# Shaping a nanobody interface for the S4 domain protein YaaA

This site on YaaA, an S4 domain-containing protein from the Terrabacteria group, mixes nonpolar side chains with exposed backbone across helix, strand and loop. A binder has to cover the greasy surface while compensating the polar groups it takes out of water.

Target sequence: MQIKIYTGYITLGQLLKFAGLIDTGGQVKEFIAGNSILINGEATEQRGKKIYAGDVVQINKTVFTITR

Starting nanobody: QVQLVESGGGLVQAGGSLRLSCAASGFTLDNYTVAWFRRAPGKEREFVAAINMIFGRTYYADSVKGRFTISRDHAKNTVSLQMNSLRPEDTAVYYCAAVEGIPKDIYEPDGYNYWGQGTRVTVSA

Predicted complex (target, then binder):
């Protein structure tokens, strides 16, 4: 699945909010504790992690490619 | 040809309800963020509601929360706006707008690439 962006990047917190997985940035830490998040195959725990066009994000079993 | 077409506008008394529909032709909304904006006479376009088609997350202006409900229908390639408890200040031309993916700012008209022609809603006292 591809998700187009119009900025230089989005943060993990912005992506999670857009996906409706969290309502506020304060919920990111709790979400990461209970879920698997990989960016280009590497685990992350940072809500401010920058995600660029071409990056592949996996949240549990769902995979997204970020595009421009 | 790529188009968004609004329907469902009309005249209604205060306290009444209307349901607006936005249909896309020439492309699918499946990966789009779709919003309703409105323009009252003499005013600029104002954000009403939005939904991202991918995940179904909804967004509402404070002035319409609890009264309006935005919904999606992938099979019909449409987005709907159910407007309840209408007030005279809801009188406006309502526009459907769409952009693929995540807009720069979901609340700003400049974030959207496709626009419908608008449907008029008039709420009488």
């Amino acid at each position: 699945m591809q998700i187009k962006i119009y900025t230089g990047y989005i943060t993990l917190g912005q992506l999670l909010k857009f996906a409706g997985l969290i309502d506020t940035g304060g919920q990111v830490k709790e979400f990461i504790a209970g879920n698997s998040i990989l960016i280009n195959g590497e685990a992350t725990e940072q809500r401010g992690k920058k995600i660029y066009a071409g990056d592949v994000v996996q949240i549990n079993k769902t995979v997204f490619t970020i595009t421009r | 040809q790529v188009q968004l077409v609004e329907s469902g506008g009309g005249l209604v008394q205060a306290g009444g309800s209307l349901r607006l529909s936005c249909a896309a032709s020439g492309f699918t909304l499946d990966n789009y963020t779709v919003a309703w904006f409105r323009r009252a006479p003499g005013k600029e376009r104002e954000f009403v509601a939005a939904i991202n088609m991918i995940f179904g997350r909804t967004y509402y202006a404070d002035s319409v929360k609890g009264r309006f409900t935005i919904s999606r229908d992938h099979a019909k390639n449409t987005v709907s706006l159910q407007m309840n408890s209408l007030r005279p200040e809801d009188t406006a031309v309502y526009y459907c707008a769409a952009v693929e993916g995540i807009p720069k700012d979901i609340y700003e008209p400049d974030g959207y690439n496709y626009w419908g022609q608008g449907t008029r809603v008039t709420v009488s006292a």

All structures and outcomes are computed rather than measured, with binding judged by how a structure prediction model scores each interface. Numbering is sequential along each chain and follows no antibody scheme.

In the starting model, the binder's CDR2 lies against target Lys17 to Gly20, while CDR3 runs along target Ile3 to Tyr6. Each step mutates the current lead, the best design up to that point.

## 1. N52F

Binder Asn52, in CDR2, rests against target Phe18 and hydrogen-bonds to its backbone. With phenylalanine here, predicted affinity rises, and N52F is carried forward.

The ring contacts target Ile3, Phe18 and Ala19, while binder Tyr59 takes up a hydrogen bond to the Phe18 backbone. Binder Phe55 gives up target Ile3 and Phe18, and binder Ile54 reaches Ile3. The likely benefit is more buried nonpolar surface with the backbone still paired.

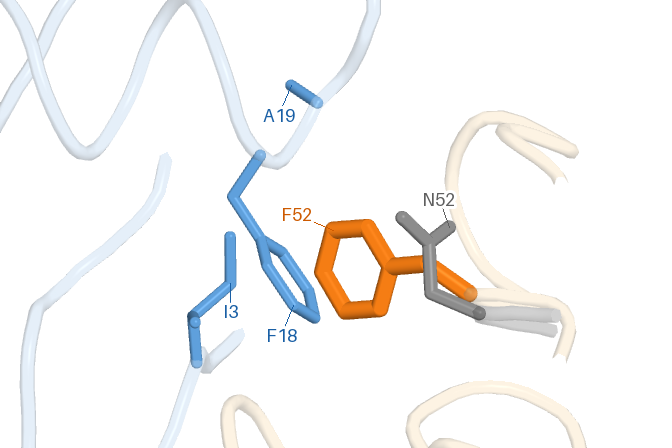
N52F beside target Ile3, Phe18 and Ala19, with the old side chain gray, the new one orange and target residues blue. Only one of the repeated predictions is pictured each time, with dashes for its possible hydrogen bonds; the discussion ignores those that don't recur across predictions.

## 2. R57G+E100Q

Binder Arg57, in CDR2, lies against target Ala19 and Gly20. In CDR3, Glu100 touches target Lys4 and hydrogen-bonds through its backbone to Tyr6. The pair is predicted to improve binding and joins the current lead.

Gly57 forms a backbone-to-backbone hydrogen bond with target Ala19. Gln100 keeps the glutamate's contacts and adds bonds to the backbone of target Gln2 and Lys4. Binder Phe55 also reaches target Leu21 and Thr62, and binder Tyr59 bonds to the target's Lys17 backbone. Glycine may allow a closer approach, and an amide can donate hydrogen bonds where a carboxylate cannot, but this step does not separate the effects.

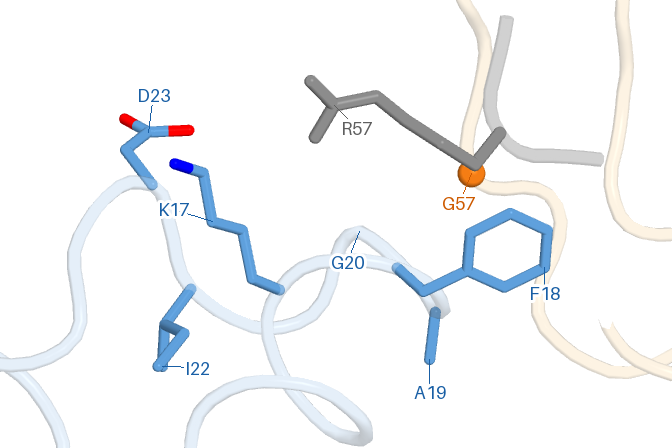
R57G beside target Lys17, Phe18, Ala19 and Gly20.

## 3. G101Y

Binder Gly101, in CDR3, only grazes target Ile3, Lys4 and Phe18. Tyrosine is computed to be strongly unfavorable, so glycine stays.

The model cannot place this variant reliably. The loop may have no room for a ring, or may need glycine's backbone freedom.

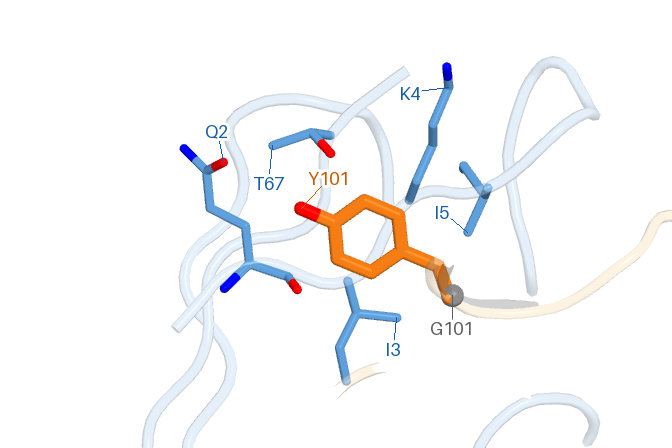
G101Y laid onto the current lead's pose, near target Ile3, Lys4 and Ile5.

## 4. I102H

Binder Ile102, in CDR3, sits against target Ile3 and Phe18 and shares a backbone hydrogen bond with Lys4. Predicted affinity falls sharply with histidine, which is dropped.

No dependable binding geometry emerges. A polar, flat imidazole is probably a poor substitute for hydrocarbon between these nonpolar neighbors.

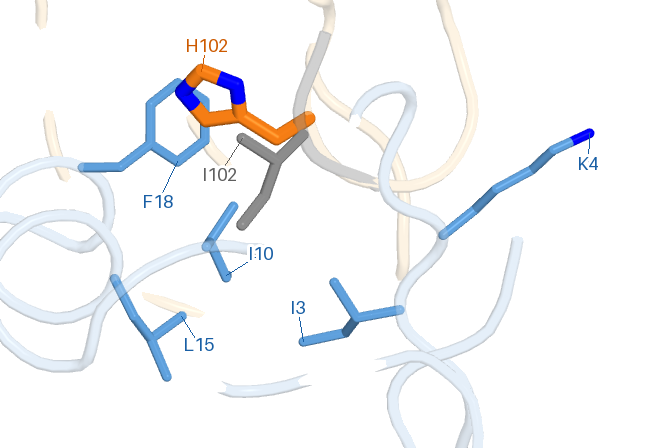
I102H superimposed on the current lead's pose, among target Ile3, Ile10, Leu15 and Phe18.

## 5. I102F

Phenylalanine replaces the same binder isoleucine, next to target Ile3 and Phe18. The variant is far inferior by the score, and Ile102 remains.

Phe102 keeps those contacts and the backbone bond, and extends to target Ile10 and Leu15. However, binder Thr33 and Phe52 both lose target Phe18. The larger ring seems to disturb the surrounding packing, suggesting that shape matters here as well as hydrophobicity.

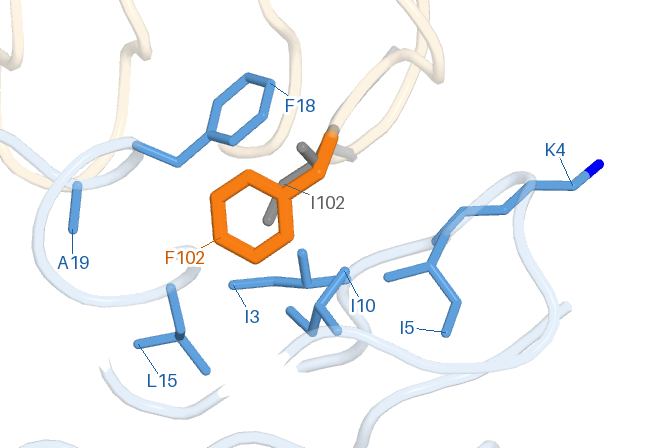
I102F among target Ile3, Ile10, Leu15 and Phe18.

## 6. F52V+Y59M

In the binder's CDR2, Phe52 covers target Ile3, Phe18 and Ala19. Binder Tyr59 leans on target Phe18 and hydrogen-bonds to the backbone of Lys17 and Phe18. Together the mutations are predicted to impair binding severely, and neither is kept.

The resulting pose is uncertain. Valine has less reach than phenylalanine, and methionine lacks tyrosine's hydroxyl, so either or both could be responsible.

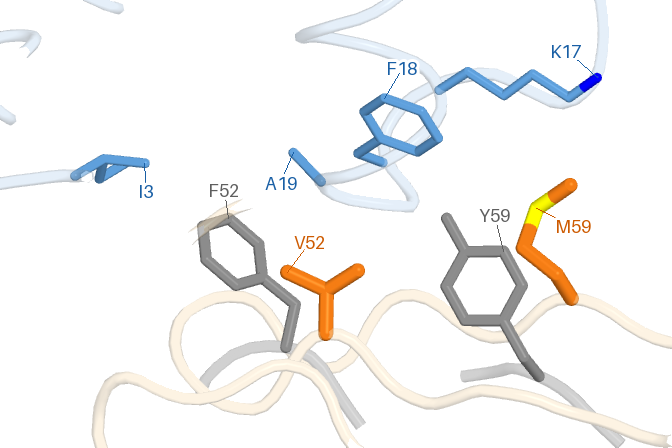
F52V+Y59M with target Ile3, Lys17, Phe18 and Ala19.

## 7. V99I+Y107R

In CDR3, binder Val99 touches target Tyr6, while binder Tyr107 has no persistent target contact. This variant is superior by the score and becomes the current lead.

Ile99 still touches Tyr6, and Arg107 finds no steady partner on the target. The contacts do not explain the gain, which cannot be assigned to either mutation.

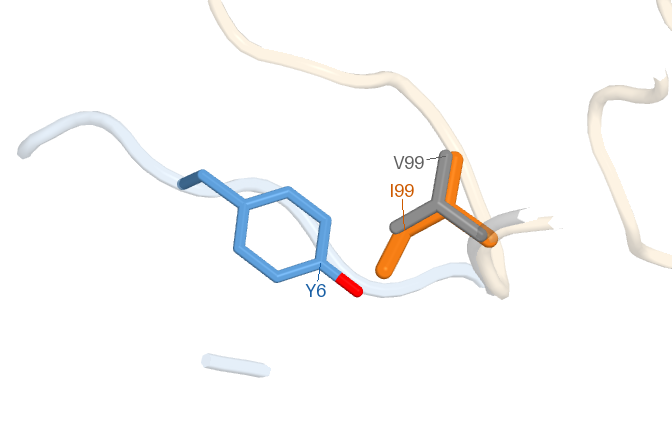
V99I next to target Tyr6.

## 8. I99W+G101Q

Binder Ile99 rests on target Tyr6, and binder Gly101 skims target Ile3, Lys4 and Phe18. Enlarging both makes predicted affinity fall steeply, and the current lead stands.

The model settles on no trustworthy arrangement. As in step 3, losing Gly101 may be the cause, although the bulky tryptophan could also contribute.

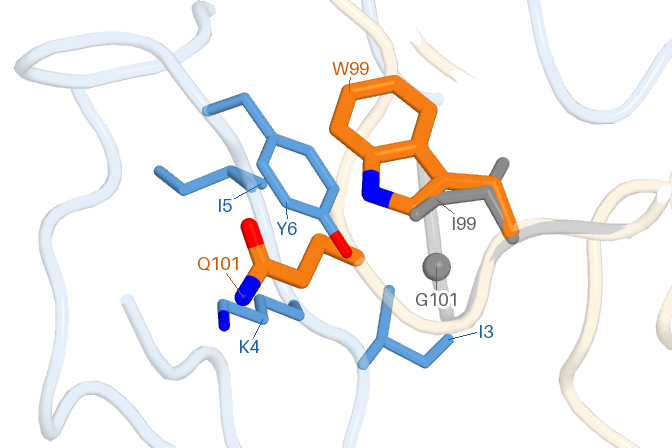
I99W+G101Q laid onto the current lead's pose, along target Ile3 to Tyr6.

## 9. F55Y+I99M

Binder Phe55, in CDR2, nestles among target Ala19, Leu21, Ile59, Thr62 and Phe64, while binder Ile99 meets target Tyr6. The combination is computed to be highly unfavorable and is discarded.

Tyr55 keeps these neighbors except Thr62, and Met99 still contacts Tyr6. A hydroxyl may be costly in this largely nonpolar patch, as may ordering a flexible methionine, but neither effect is isolated.

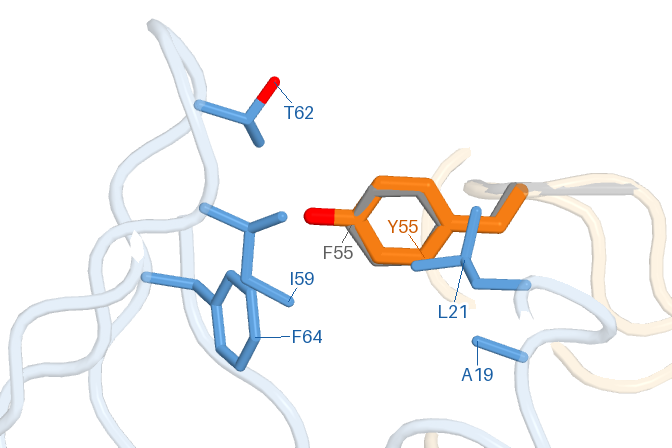
F55Y among target Ala19, Leu21, Ile59, Thr62 and Phe64.

## 10. I54P

Binder Ile54, in CDR2, contacts target Met1 and Ile3. Proline is predicted to improve binding and is retained.

Pro54 touches the same residues, and binder Phe55 loses target Ile59, so added contact does not account for the result. Proline's restricted backbone may hold the loop nearer its bound shape.

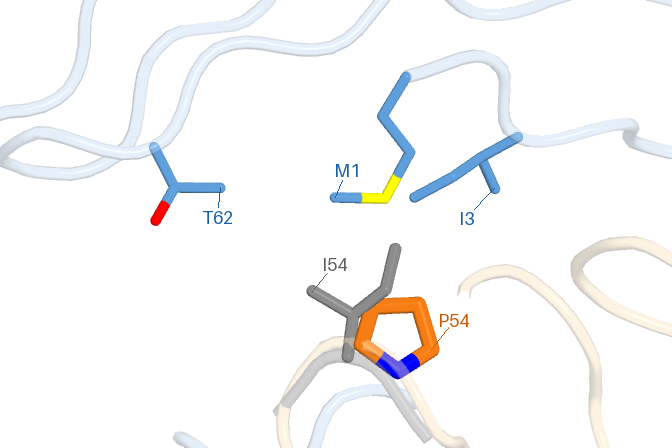
I54P near target Met1, Ile3 and Thr62.

## 11. I102E

Binder Ile102 now contacts target Ile3, Ile5, Ile10 and Phe18, alongside its backbone bond to Lys4. Glutamate brings a large fall in predicted affinity and is not adopted.

The variant has no reliable placement. Stripping water from a carboxylate among these hydrophobic side chains is probably too costly.

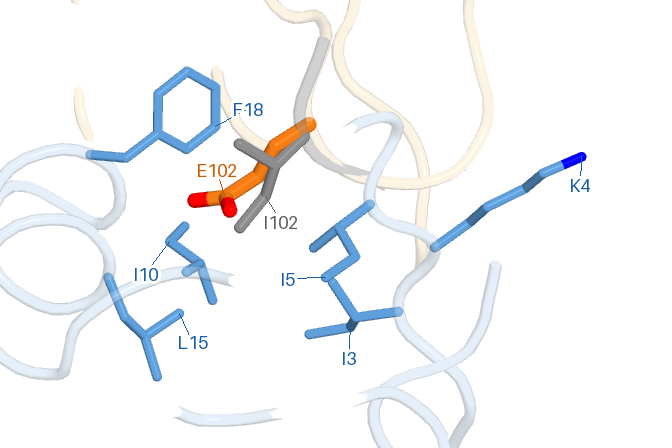
I102E superimposed on the current lead's pose, among target Ile3, Ile5, Ile10 and Phe18.

## 12. F55Y+P103Y

Binder Phe55 contacts target Ala19, Leu21, Thr62 and Phe64, and Pro103 in CDR3 rests on target Phe18. By the score, the double tyrosine variant is much inferior, leaving the current lead unchanged.

Its pose is too uncertain to read. Both variants containing F55Y fare poorly, which casts suspicion on the hydroxyl, but replacing Pro103 could independently reshape CDR3.

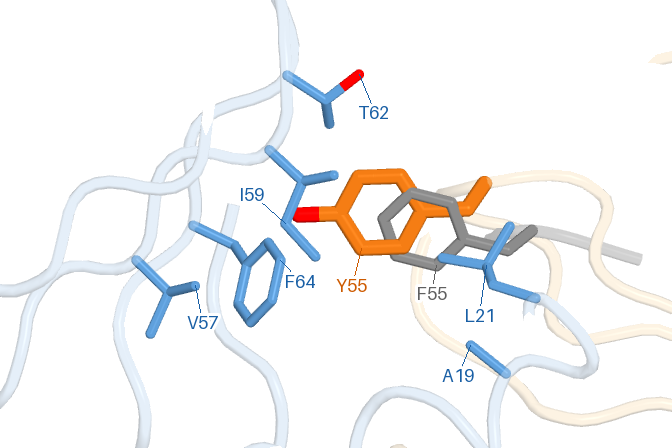
F55Y with target Ala19, Leu21, Thr62 and Phe64.

## 13. Q100N+I102P

Binder Gln100 hydrogen-bonds to the backbone of target Gln2 and Lys4. Binder Ile102 pairs with the Lys4 backbone and touches target Ile3, Ile5, Ile10 and Phe18. These mutations are predicted to impair binding greatly and are set aside.

The shorter Asn100 loses the Gln2 bond. Pro102, which has no backbone NH, loses the Lys4 bond and touches only Phe18. Both probably loosen CDR3's hold on the target strand.

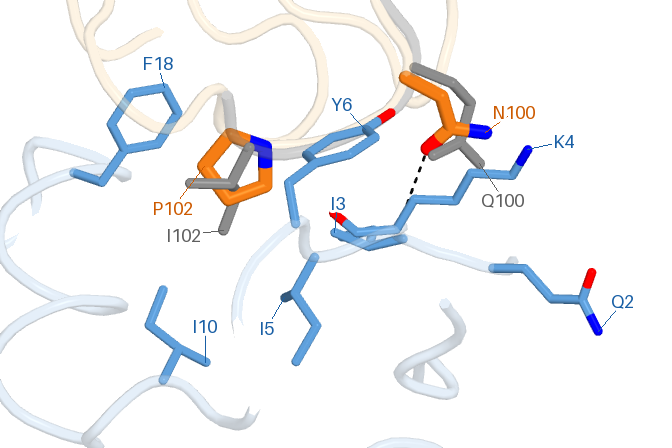
Q100N+I102P along target Gln2 to Tyr6, with Ile10 and Phe18.

## 14. Q100L

Leucine removes the amide through which binder Gln100 bonds to the backbone of target Gln2 and Lys4. Predicted affinity falls, and glutamine stays.

Leu100 still lies against target Lys4 and keeps its backbone bond to Tyr6, but the side-chain bonds vanish. Binder Asn31 and Pro54 also lose target Met1, and Pro54 loses Ile3. This single mutation suggests that the amide helps secure the target's N-terminal segment.

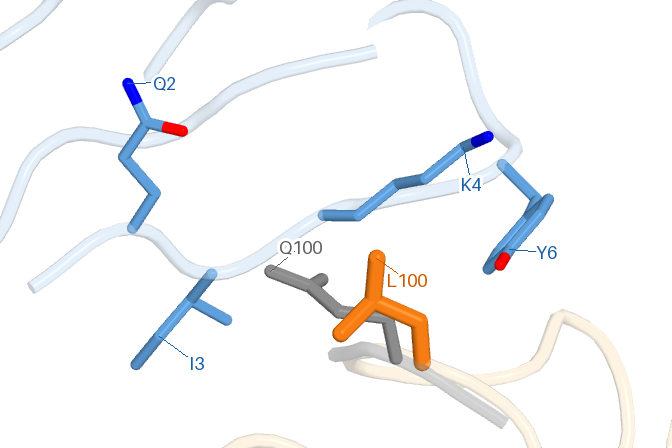
Q100L beside target Gln2, Ile3, Lys4 and Tyr6.

## 15. G57P

Binder Gly57 pairs backbone to backbone with target Ala19. Proline here is computed to be very unfavorable and is not kept.

Pro57 touches target Ala19 and Gly20 without that hydrogen bond. Binder Tyr59 loses its bond to target Lys17, and binder Phe55 loses target Leu21. Proline's missing NH and constrained ring probably prevent the close fit that glycine allows.

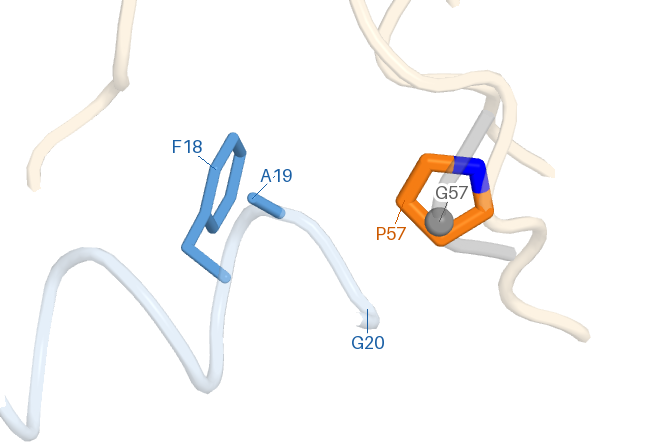
G57P beside target Phe18, Ala19 and Gly20.

## 16. G57R+I99A

Arginine returns in place of binder Gly57, the backbone partner of target Ala19, while alanine shortens binder Ile99 beside target Tyr6. Predicted affinity falls a long way, so both mutations are dropped.

Arg57 contacts target Ala19 and Gly20 but lacks the backbone bond, and Ala99 hardly reaches Tyr6. Binder Thr33, Pro54 and Phe55 also shed contacts. This fits a preference for glycine at 57, though reduced packing at 99 may share responsibility.

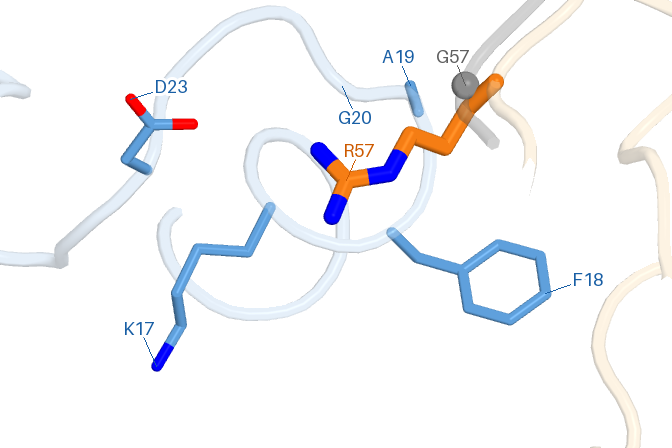
G57R near target Lys17 to Gly20 and Asp23.

## 17. T33W

Binder Thr33, in CDR1, touches target Phe18. Tryptophan is predicted to impair binding substantially, and threonine is retained.

Trp33 still meets Phe18, but binder Asn31, Pro54 and Phe55 lose target Met1, Ile3 and Leu21, respectively. The indole may act as a wedge that displaces neighboring loops.

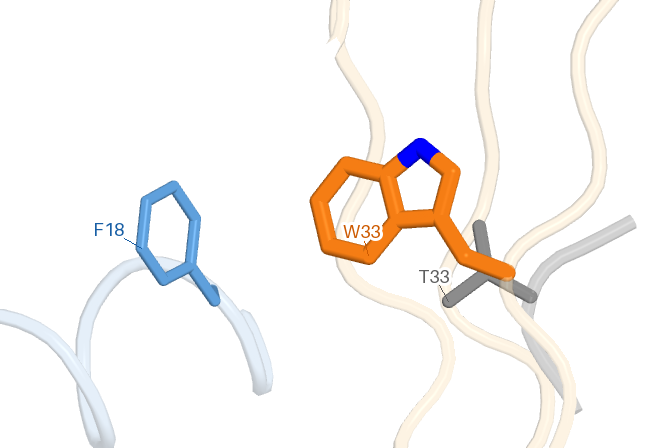
T33W against target Phe18.

## What the predictions favor

The best design overall carries N52F+I54P+R57G+V99I+E100Q+Y107R. It is far superior to the starting nanobody by the score, and its interface is modelled with confidence.

Final sequence: QVQLVESGGGLVQAGGSLRLSCAASGFTLDNYTVAWFRRAPGKEREFVAAIFMPFGGTYYADSVKGRFTISRDHAKNTVSLQMNSLRPEDTAVYYCAAIQGIPKDIREPDGYNYWGQGTRVTVSA

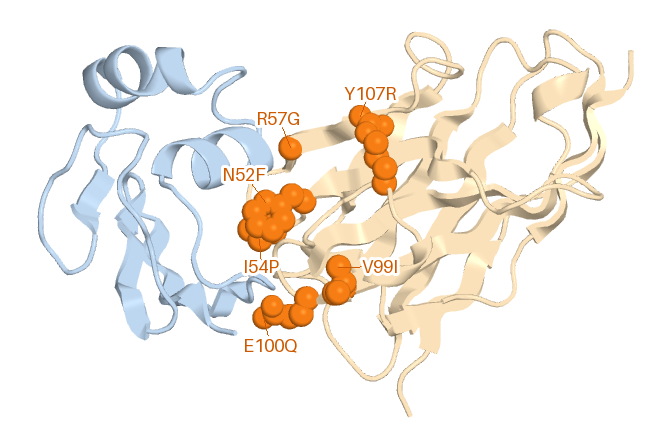
The final complex, with the target pale blue, the binder pale orange and side chains that differ from the start as orange spheres.

The predictions favor closely fitted nonpolar packing around target Ile3 and Phe18. On the binder, that means an aromatic ring at 52, a branched aliphatic isoleucine at 102 and a compact residue such as threonine at 33. Proline is favored at 54. Binder Phe55 covers the patch around target Leu21 and Phe64, binder Ile99 meets target Tyr6, and binder Pro103 meets target Phe18, although the evidence at these positions comes only from paired mutations.

The target's backbone supplies most of the polar anchors. The favored binder partners are Gly57 for Ala19, Tyr59 for Lys17 and Phe18, the Gln100 amide for Gln2 and Lys4, and the Ile102 backbone for Lys4.

The models argue against bulk at binder positions 33 and 101, aromatic or charged side chains at 102, loss of the amide at 100, and proline wherever a backbone NH bonds to the target. A larger side chain that reaches new target residues can still lower predicted affinity, so its effect on neighboring contacts deserves as much attention as its own.